# Antibody mutations at the active site of thioredoxin

A tryptophan sits immediately before the Cys-Gly-Pro-Cys active-site motif of Lactobacillaceae thioredoxin, the target of this antibody Fv.

Target sequence: MVEEINDKSFENETSEGVVLTDFWATWCGPCKMQSPVIDQLSQEMDDVKFTSVDVDQNQDLAKDLGIMAIPTLIIKKDGKIVDRLTGYTPKEKLEEILDQYTD

Starting design: VH: QVQLQESGPGLVKPSQTLSLTCSFSGFSLSDKGVGVGWIRQPSGKGLEWLAHIIHRDWEAYNPSLKSRLTISKDTSKNQVSLKITSVTAADTAVYFCARFDGKNFLFGSWGQGTLVTVSS VL: DIQMTQSTSSLSASVGDRVTITCRASQSPGDFLNWYQQKPGKAVKLLIYWADKLHSGVPSRFSGSGSGTDYTLTISSLQQEDFATYFCQQNLFQENTFGQGTKLEIK

Folding the sequences together gives this model.
């Protein structure tokens, strides 16, 4: 399950374990391809928390994190950013990347 | 009605910086997901995307050329500019600007193009 | 890096023919596959977007189809004004990529 989060909840919701955050916007075509991949992985990978942020409604968070393109996937481990993926990332590649951090 | 017009120097010497300006009407760069991109076509060749910029000052560049490209916008003047540094004969082409639609990732309206020749 | 290949660089056909132009992607762009028409001395025109959606003002004889890695542009009954070069373009991944183009000549 992908939890939508915002400026106020981001730090708390992404502070523990391996957390992926999908930064998206309604005007972003490739985000429409990325979201189903994220949703599918959220049902398959119990050891990763999946979240999403609408950058238009959370502009300060996006700016603070240096989001300059969407979709952007930020991967945190125990509150620390360990990876950043810009542009569409296919399911197999994203699963492989997330597996690096779940050990 | 959407219209775009390119302007450029026509002739540029090797190693100099090529500056191009796109002036447009019928849309605004303050519209969400709307932008302007640059595409070029060397004589007898296909189309090559160079860069685009959208309403949030978010920029994207062709990776093979990124170190030489700078795109910028002036929303109040309805203008987008492209600079290409250290030009060579390989940069001789017709340069087009086009309205970029970030929602559908397409170039819906194009200018007529402007020829730029790099020659000593 | 995704590459777009239009294996046919030049194609000749007669007015009234059904013409098919093919584009192949090295990785699937999904629905983010567009078709453009370029005529000498004229602005490039968008024909098809999202693989099969007809752009406003484009004649209904044009259609797009395809999925996975193989996409086609079809002209159901070729007209004299359809002499042009046709490009596919993908923009799903991190960068825009155009095919090399297919020049359509009217016999």
């Amino acid at each position: 399950m992908v939890e939508e989060i915002n400026d106020k909840s981001f730090e708390n919701e992404t502070s523990e374990g391996v957390v992926l955050t999908d930064f998206w916007a309604t005007w972003c075509g490739p985000c429409k391809m990325q979201s189903p991949v994220i949703d599918q992985l959220s049902q398959e990978m119990d050891d990763v928390k999946f979240t999403s942020v609408d950058v238009d409604q959370n502009q300060d968070l996006a700016k603070d994190l240096g989001i300059m393109a969407i979709p952007t996937l930020i991967i945190k481990k125990d509150g620390k950013i360990v990876d950043r993926l810009t542009g569409y990332t296919p399911k197999e590649k994203l699963e492989e990347i997330l597996d690096q951090y779940t050990d | 009605q959407v219209q775009l017009q390119e302007s450029g120097p026509g002739l540029v010497k090797p190693s100099q910086t090529l500056s191009l300006t796109c002036s447009f009407s019928g849309f605004s760069l303050s519209d969400k997901g709307v932008g302007v991109g640059w595409i070029r076509q060397p004589s007898g060749k296909g189309l090559e995307w160079l860069a685009h910029i959208i309403h949030r000052d978010w920029e994207a560049y062709n990776p093979s050329l990124k170190s030489r490209l700078t795109i910028s916008k002036d929303t109040s003047k309805n203008q987008v500019s492209l600079k290409i540094t250290s030009v060579t004969a390989a940069d001789t082409a017709v340069y087009f600007c086009a309205r970029f639609d970030g929602k559908n990732f397409l170039f819906g309206s194009w200018g007529q193009g402007t020829l730029v020749t790099v020659s000593s | 890096d995704i590459q777009m290949t239009q294996s046919t660089s030049s194609l000749s056909a007669s007015v009234g023919d059904r013409v098919t132009i093919t584009c192949r992607a090295s990785q699937s762009p999904g629905d983010f596959l567009n078709w453009y028409q370029q005529k000498p001395g004229k602005a490039v025109k968008l024909l098809i977007y999202w693989a099969d959606k007809l752009h406003s003002g484009v004649p209904s004889r044009f259609s797009g189809s395809g999925s996975g890695t193989d996409y086609t542009l079809t002209i159901s009954s070729l007209q004299q004004e359809d002499f042009a070069t046709y490009f596919c373009q993908q923009n799903l991944f991190q960068e825009n990529t155009f095919g090399q183009g297919t020049k359509l000549e009217i016999k």

All structures and changes in binding are predictions, not measurements. H: and L: mark the antibody's heavy and light chains, each numbered sequentially; unprefixed residues are the target's. Each mutant is made from, and compared with, the best design so far.

## Mutant 1

With the starting pose uncertain, what comes of changing H: tryptophan 58 to phenylalanine, H: phenylalanine 105 to arginine and L: phenylalanine 93 to arginine?

Predicted affinity is lower, and no reliable pose emerges to explain why.

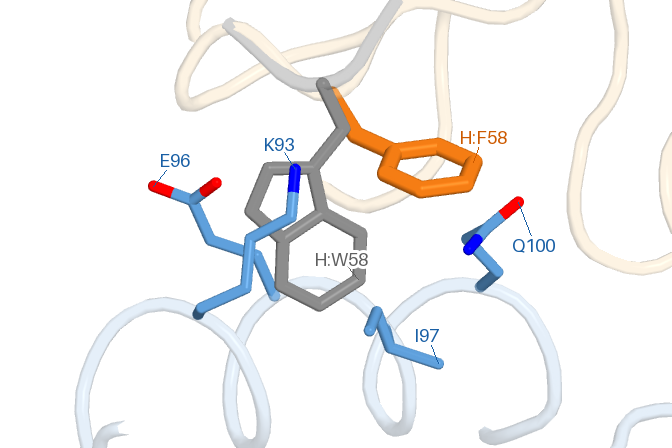
H: tryptophan 58 (gray) to phenylalanine (orange), with the old binder laid onto the new pose and target Lys93, Glu96, Ile97 and Gln100 in blue. These views use one predicted model apiece and draw its polar contacts as dashes; a bond that most other predictions lack is treated as absent in the text.

## Mutant 2

What about H: lysine 103 to glutamate, at a CDR-H3 position whose contacts are unknown?

Predicted affinity is higher, and the mutation is kept. A credible pose appears, with a backbone hydrogen bond between H:Glu103 and Gly29. Reversing the charge may relieve repulsion from the target's nearby Lys32.

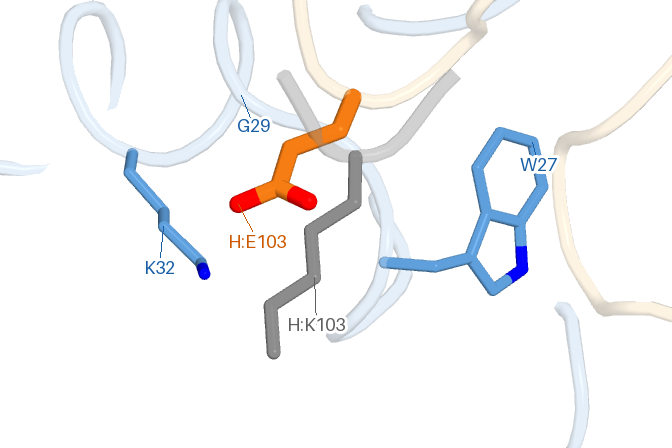
H: lysine 103 to glutamate, with Trp27, Gly29 and Lys32.

## Mutant 3

H:Gly102 grazes Trp27 through Pro30, and L:Gln94 in CDR-L3 touches Ala69. What follows from H: glycine 102 to aspartate with L: glutamine 94 to isoleucine?

Predicted affinity is far lower, and the pose becomes uncertain. Burying a carboxylate could be costly, though either mutation may be responsible.

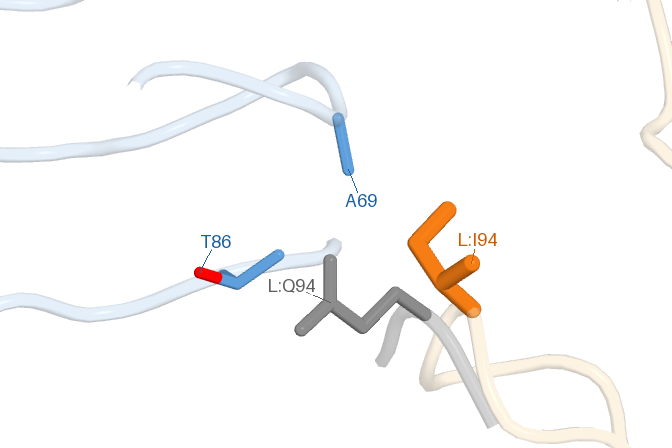
L: glutamine 94 to isoleucine, with Ala69 and Thr86.

## Mutant 4

In CDR-H2, H:Trp58 lies against Trp27, Val55, Met68, Ala69 and Ile70. How does H: tryptophan 58 to tyrosine fare?

This mutation alone gives much lower predicted affinity and no dependable pose. The smaller, more polar ring probably cannot cover this hydrophobic patch.

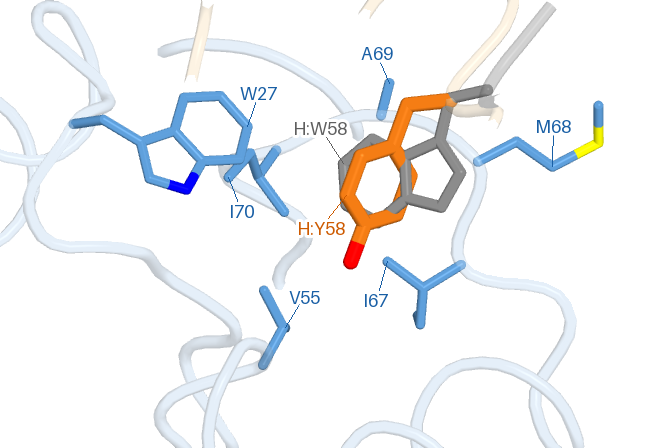
H: tryptophan 58 to tyrosine, with Trp27, Val55 and Ile67 through Ile70.

## Mutant 5

H:Trp58 covers that patch, L:Phe32 in CDR-L1 meets Pro30, Met33 and Tyr88, and L:Phe93 touches Thr86. What of H: tryptophan 58 to phenylalanine, L: phenylalanine 32 to tyrosine and L: phenylalanine 93 to arginine?

Predicted affinity is far lower, with the pose unresolved. Losing the indole is a plausible cause, but is not isolated here.

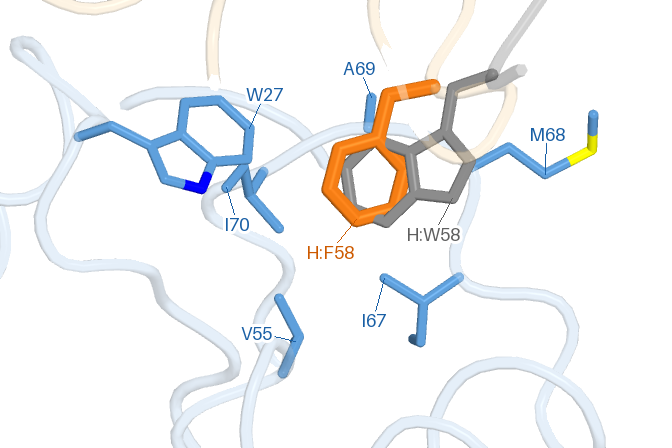
H: tryptophan 58 to phenylalanine, with Trp27, Val55 and Ile67 through Ile70.

## Mutant 6

H:Gly102 skims the active site, H:Phe105 touches Pro30, and L:Phe32 spans Pro30, Met33 and Tyr88. What happens with H: glycine 102 to leucine, H: phenylalanine 105 to valine and L: phenylalanine 32 to leucine?

Predicted affinity is about the same, so none is kept. H:Leu102 meets Trp27 and H:Val105 retains Pro30, but L:Leu32 reaches only Met33. Gains and losses may cancel.

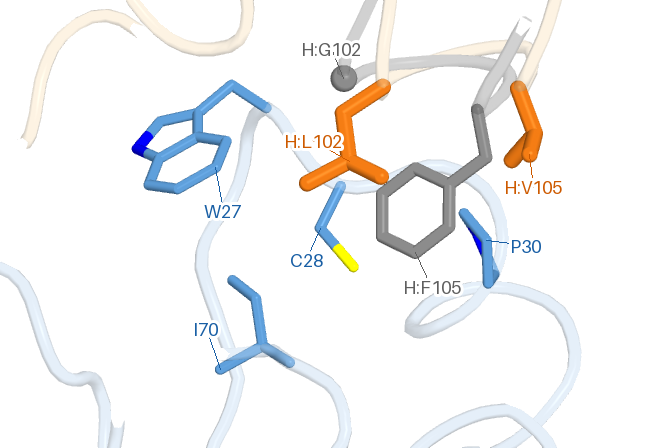
H: glycine 102 to leucine and H: phenylalanine 105 to valine, with Trp27, Cys28, Pro30 and Ile70.

## Mutant 7

H:Gly102 brushes Gly29, whose backbone bonds to H:Glu103. What do H: glycine 102 to serine and H: glutamate 103 to lysine do?

They leave predicted affinity far lower and the pose unreliable. Restoring the lysine may revive the suspected repulsion, although serine's part is unknown.

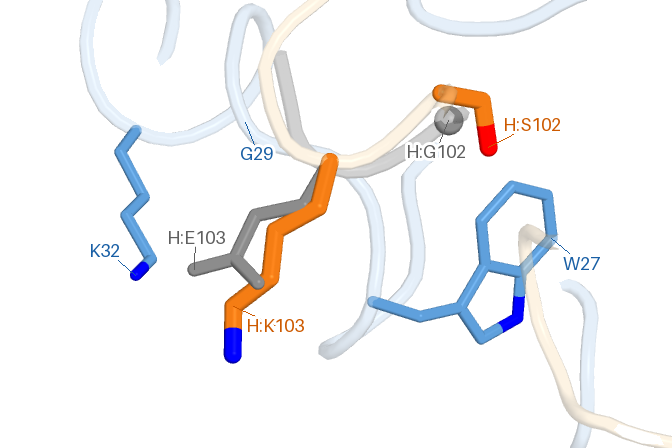
H: glutamate 103 to lysine and H: glycine 102 to serine, with Trp27, Gly29 and Lys32.

## Mutant 8

H:Lys32 in CDR-H1 rests on Trp27, and H:Phe105 on Pro30. How about H: lysine 32 to histidine with H: phenylalanine 105 to isoleucine?

The pair has lower predicted affinity. Both contacts persist and H:His32 adds a hydrogen bond to Asp56, so the contacts do not explain the decline.

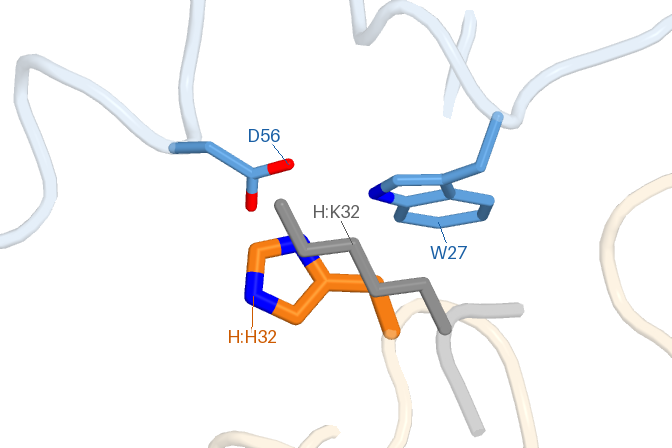
H: lysine 32 to histidine, with Trp27 and Asp56.

## Mutant 9

What does H: phenylalanine 105 to arginine, at the Pro30 contact, do alone?

Predicted affinity is lower. Arginine still touches Pro30, but L:Phe32 loses Tyr88 and L:Trp50 loses Met33. These losses may outweigh gains such as a salt bridge from H:Lys32 to Asp56.

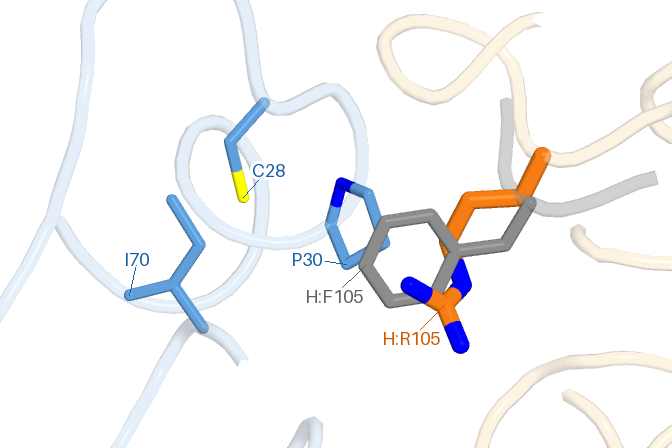
H: phenylalanine 105 to arginine, with Cys28, Pro30 and Ile70.

## Mutant 10

H:Gly102 hardly reaches the active site, while L:Leu92 contacts Tyr88 and L:Phe93 contacts Thr86. What results from H: glycine 102 to tyrosine, L: leucine 92 to asparagine and L: phenylalanine 93 to tryptophan?

Predicted affinity is higher, and all three carry forward. H:Tyr102 fits against Trp27, Cys28 and Ile70, hydrogen bonding to the Ile70 backbone. L:Trp93 meets Pro30 and Tyr88, whereas L:Asn92 makes no lasting contact. The larger rings probably fill empty space, and a new H:Lys32 salt bridge to Asp56 may help.

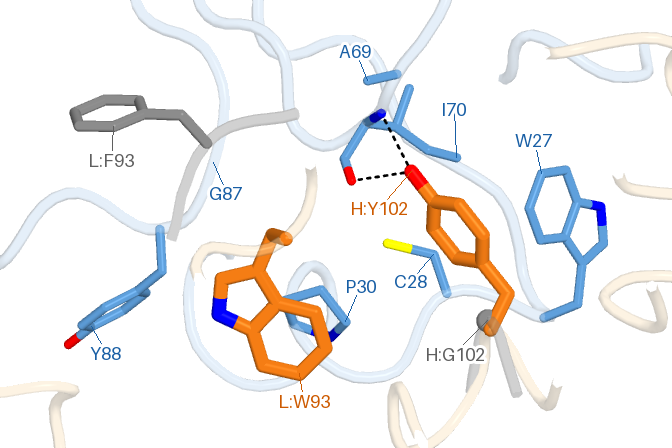
H: glycine 102 to tyrosine and L: phenylalanine 93 to tryptophan, with Trp27, Pro30, Ile70 and Tyr88.

## Mutant 11

H:Arg56 in CDR-H2 touches Trp27, bonds to Val55's backbone and pairs with Asp56; L:Asn92 lacks a steady partner. What about H: arginine 56 to methionine with L: asparagine 92 to leucine?

Together they give higher predicted affinity, and both stay. H:Met56 lies along Trp27 and Gln59, L:Leu92 regains Tyr88, and H:Tyr102 and L:Gln94 add hydrogen bonds to the target's backbone. A closer fit seems to outweigh the lost salt bridge.

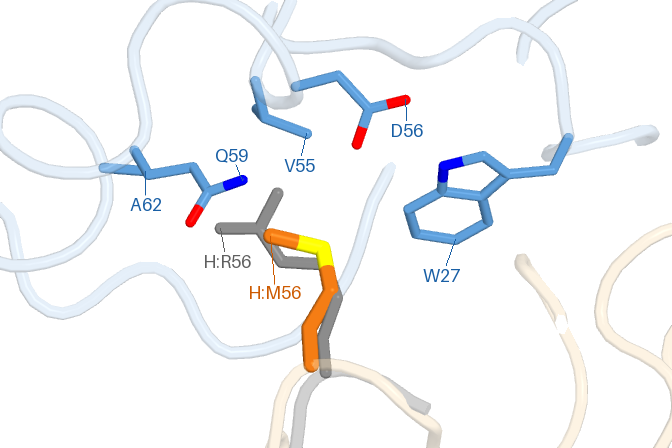
H: arginine 56 to methionine, with Trp27, Val55, Asp56 and Gln59.

## Mutant 12

H:Asp57 grazes Met68, and H:Phe105 sits against Pro30. How do H: aspartate 57 to glycine and H: phenylalanine 105 to tyrosine fare?

Predicted affinity is higher, making this the best design so far. H:Tyr105 keeps Pro30 and hydrogen bonds to the Ile70 backbone, while H:Gly57 has no stable contact. The added bond may help, as may removing a charge beside Met68.

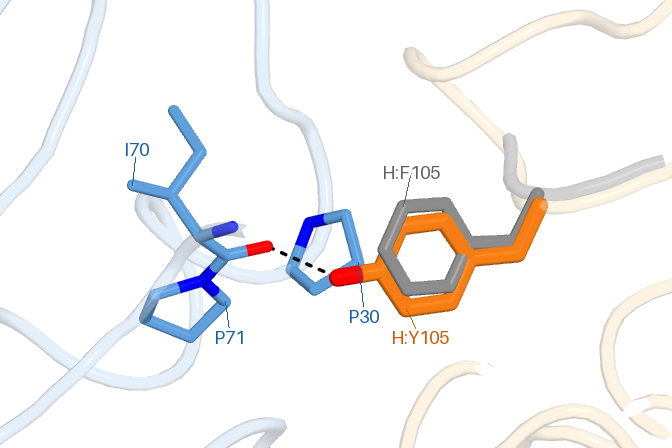
H: phenylalanine 105 to tyrosine, with Pro30, Ile70 and Pro71.

## Mutant 13

H:Tyr102 engages Trp27, Cys28, Gly29 and Ile70; L:Phe32 covers Pro30, Met33 and Tyr88. What follows from H: tyrosine 102 to tryptophan with L: phenylalanine 32 to glutamine?

The result is far lower predicted affinity. H:Trp102 keeps most contacts but loses the Gly29 hydrogen bond, and L:Gln32 only brushes Pro30 and Tyr88. Lost hydrophobic cover from the light chain may matter, though neither mutation is isolated.

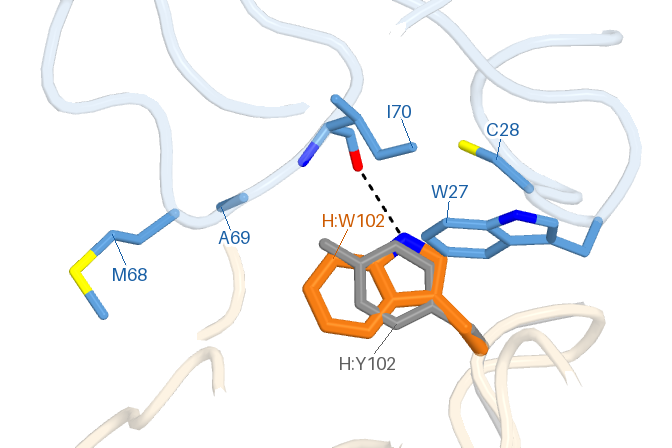
H: tyrosine 102 to tryptophan, with Trp27, Cys28, Ala69 and Ile70.

## Mutant 14

H:Gly33 lightly touches Trp27, and H:Glu103 now forms a salt bridge with the target's Lys32. What of H: glycine 33 to valine with H: glutamate 103 to valine?

Predicted affinity is much lower, and no trustworthy pose remains. H:Val103 cannot form the salt bridge, and H:Val33 may crowd Trp27.

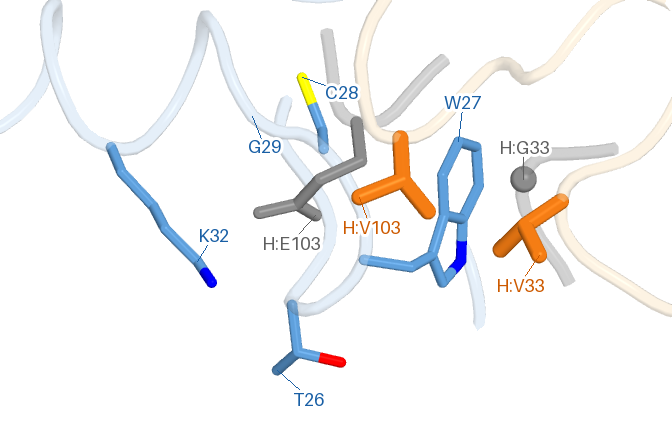
H: glutamate 103 to valine and H: glycine 33 to valine, with Trp27, Gly29 and Lys32.

## Mutant 15

H:Tyr105 touches Pro30 and bonds to the Ile70 backbone. What does H: tyrosine 105 to arginine do?

Predicted affinity is essentially unchanged, and tyrosine stays. Arginine makes both interactions. It lacks that hydrogen bond in mutant 9, which may explain why it is better tolerated here.

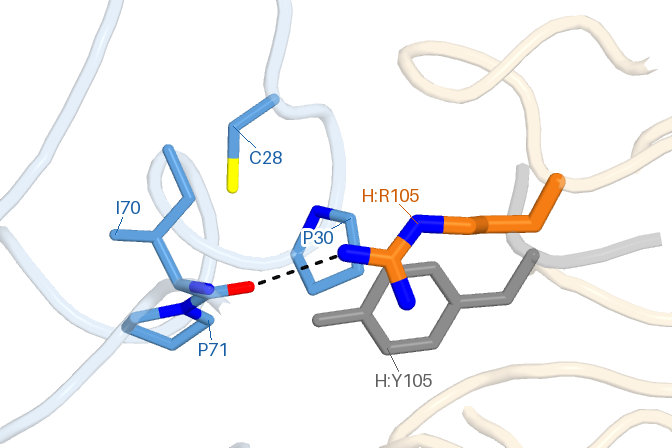
H: tyrosine 105 to arginine, with Cys28, Pro30, Ile70 and Pro71.

## Mutant 16

H:Gly33 skims Trp27, H:Met56 contacts Trp27 and Gln59, and L:Trp93 now rests on Gly87. What happens with H: glycine 33 to serine, H: methionine 56 to arginine and L: tryptophan 93 to arginine?

Predicted affinity ends up far lower. H:Ser33 still skims Trp27, H:Arg56 trades Gln59 for a salt bridge with Asp56, and L:Arg93 only grazes Thr86, Gly87 and Lys93. Replacing nonpolar packing with charged groups is a likely cost.

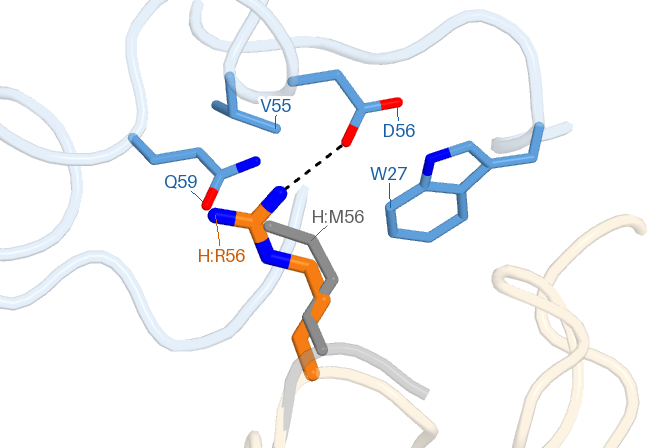
H: methionine 56 to arginine, with Trp27, Val55, Asp56 and Gln59.

## Mutant 17

H:Lys32 touches Trp27 and pairs with Asp56, while L:Gln94 meets Ala69. What about H: lysine 32 to arginine with L: glutamine 94 to methionine?

Predicted affinity holds about level, and neither is kept. H:Arg32 preserves both interactions and hydrogen bonds to Thr26. L:Met94 reaches Gly87 as L:Trp93 loses it, suggesting an even exchange.

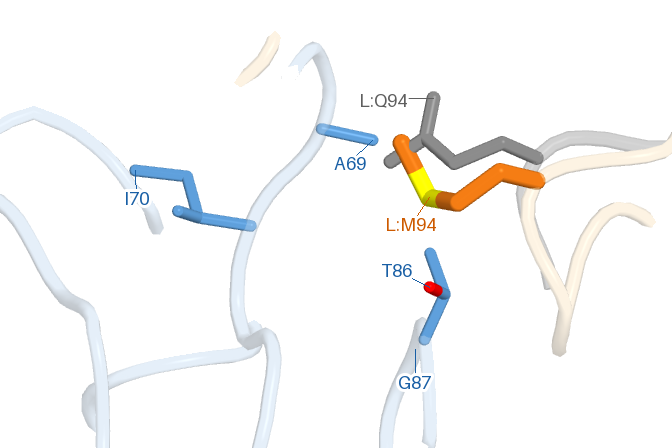
L: glutamine 94 to methionine, with Ala69, Ile70, Thr86 and Gly87.

## What does this target want from a binder?

Mutant 12 is the best overall, with a confidently modelled interface and far higher predicted affinity than the start. Its new residues are H:Met56, H:Gly57, H:Tyr102, H:Glu103, H:Tyr105 and L:Trp93.

Final design: VH: QVQLQESGPGLVKPSQTLSLTCSFSGFSLSDKGVGVGWIRQPSGKGLEWLAHIIHMGWEAYNPSLKSRLTISKDTSKNQVSLKITSVTAADTAVYFCARFDYENYLFGSWGQGTLVTVSS VL: DIQMTQSTSSLSASVGDRVTITCRASQSPGDFLNWYQQKPGKAVKLLIYWADKLHSGVPSRFSGSGSGTDYTLTISSLQQEDFATYFCQQNLWQENTFGQGTKLEIK

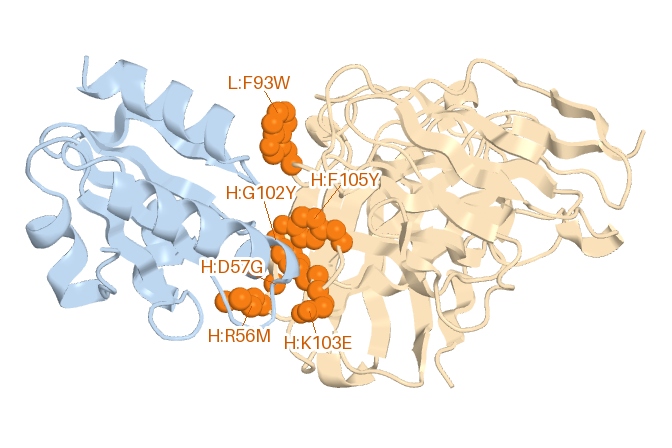
The final complex, with the target pale blue, the binder pale orange and side chains that differ from the start as orange spheres.

The predictions favor surrounding Trp27 with H:Lys32, H:Ile54, H:His55, H:Met56, H:Trp58 and H:Tyr102. The clearest preferences are for the broad indole of H:Trp58, which also covers Ile67 through Ile70, and for acidic H:Glu103 opposite the target's Lys32. A basic residue at H:32 complements Asp56.

They also favor side chains at H:102 and H:105 that both pack closely and donate a hydrogen bond to the Ile70 backbone, as tyrosine does. Hydrophobic L:Phe32, L:Trp50, L:Leu92 and L:Trp93 suit the surface formed by Pro30, Met33, Gly87 and Tyr88.

The predictions argue against a smaller ring at H:58 or lysine at H:103. Less certainly, since these changes come only in combinations, they disfavor enlarging H:Gly33, placing arginine at H:56 or L:93, and making L:32 polar.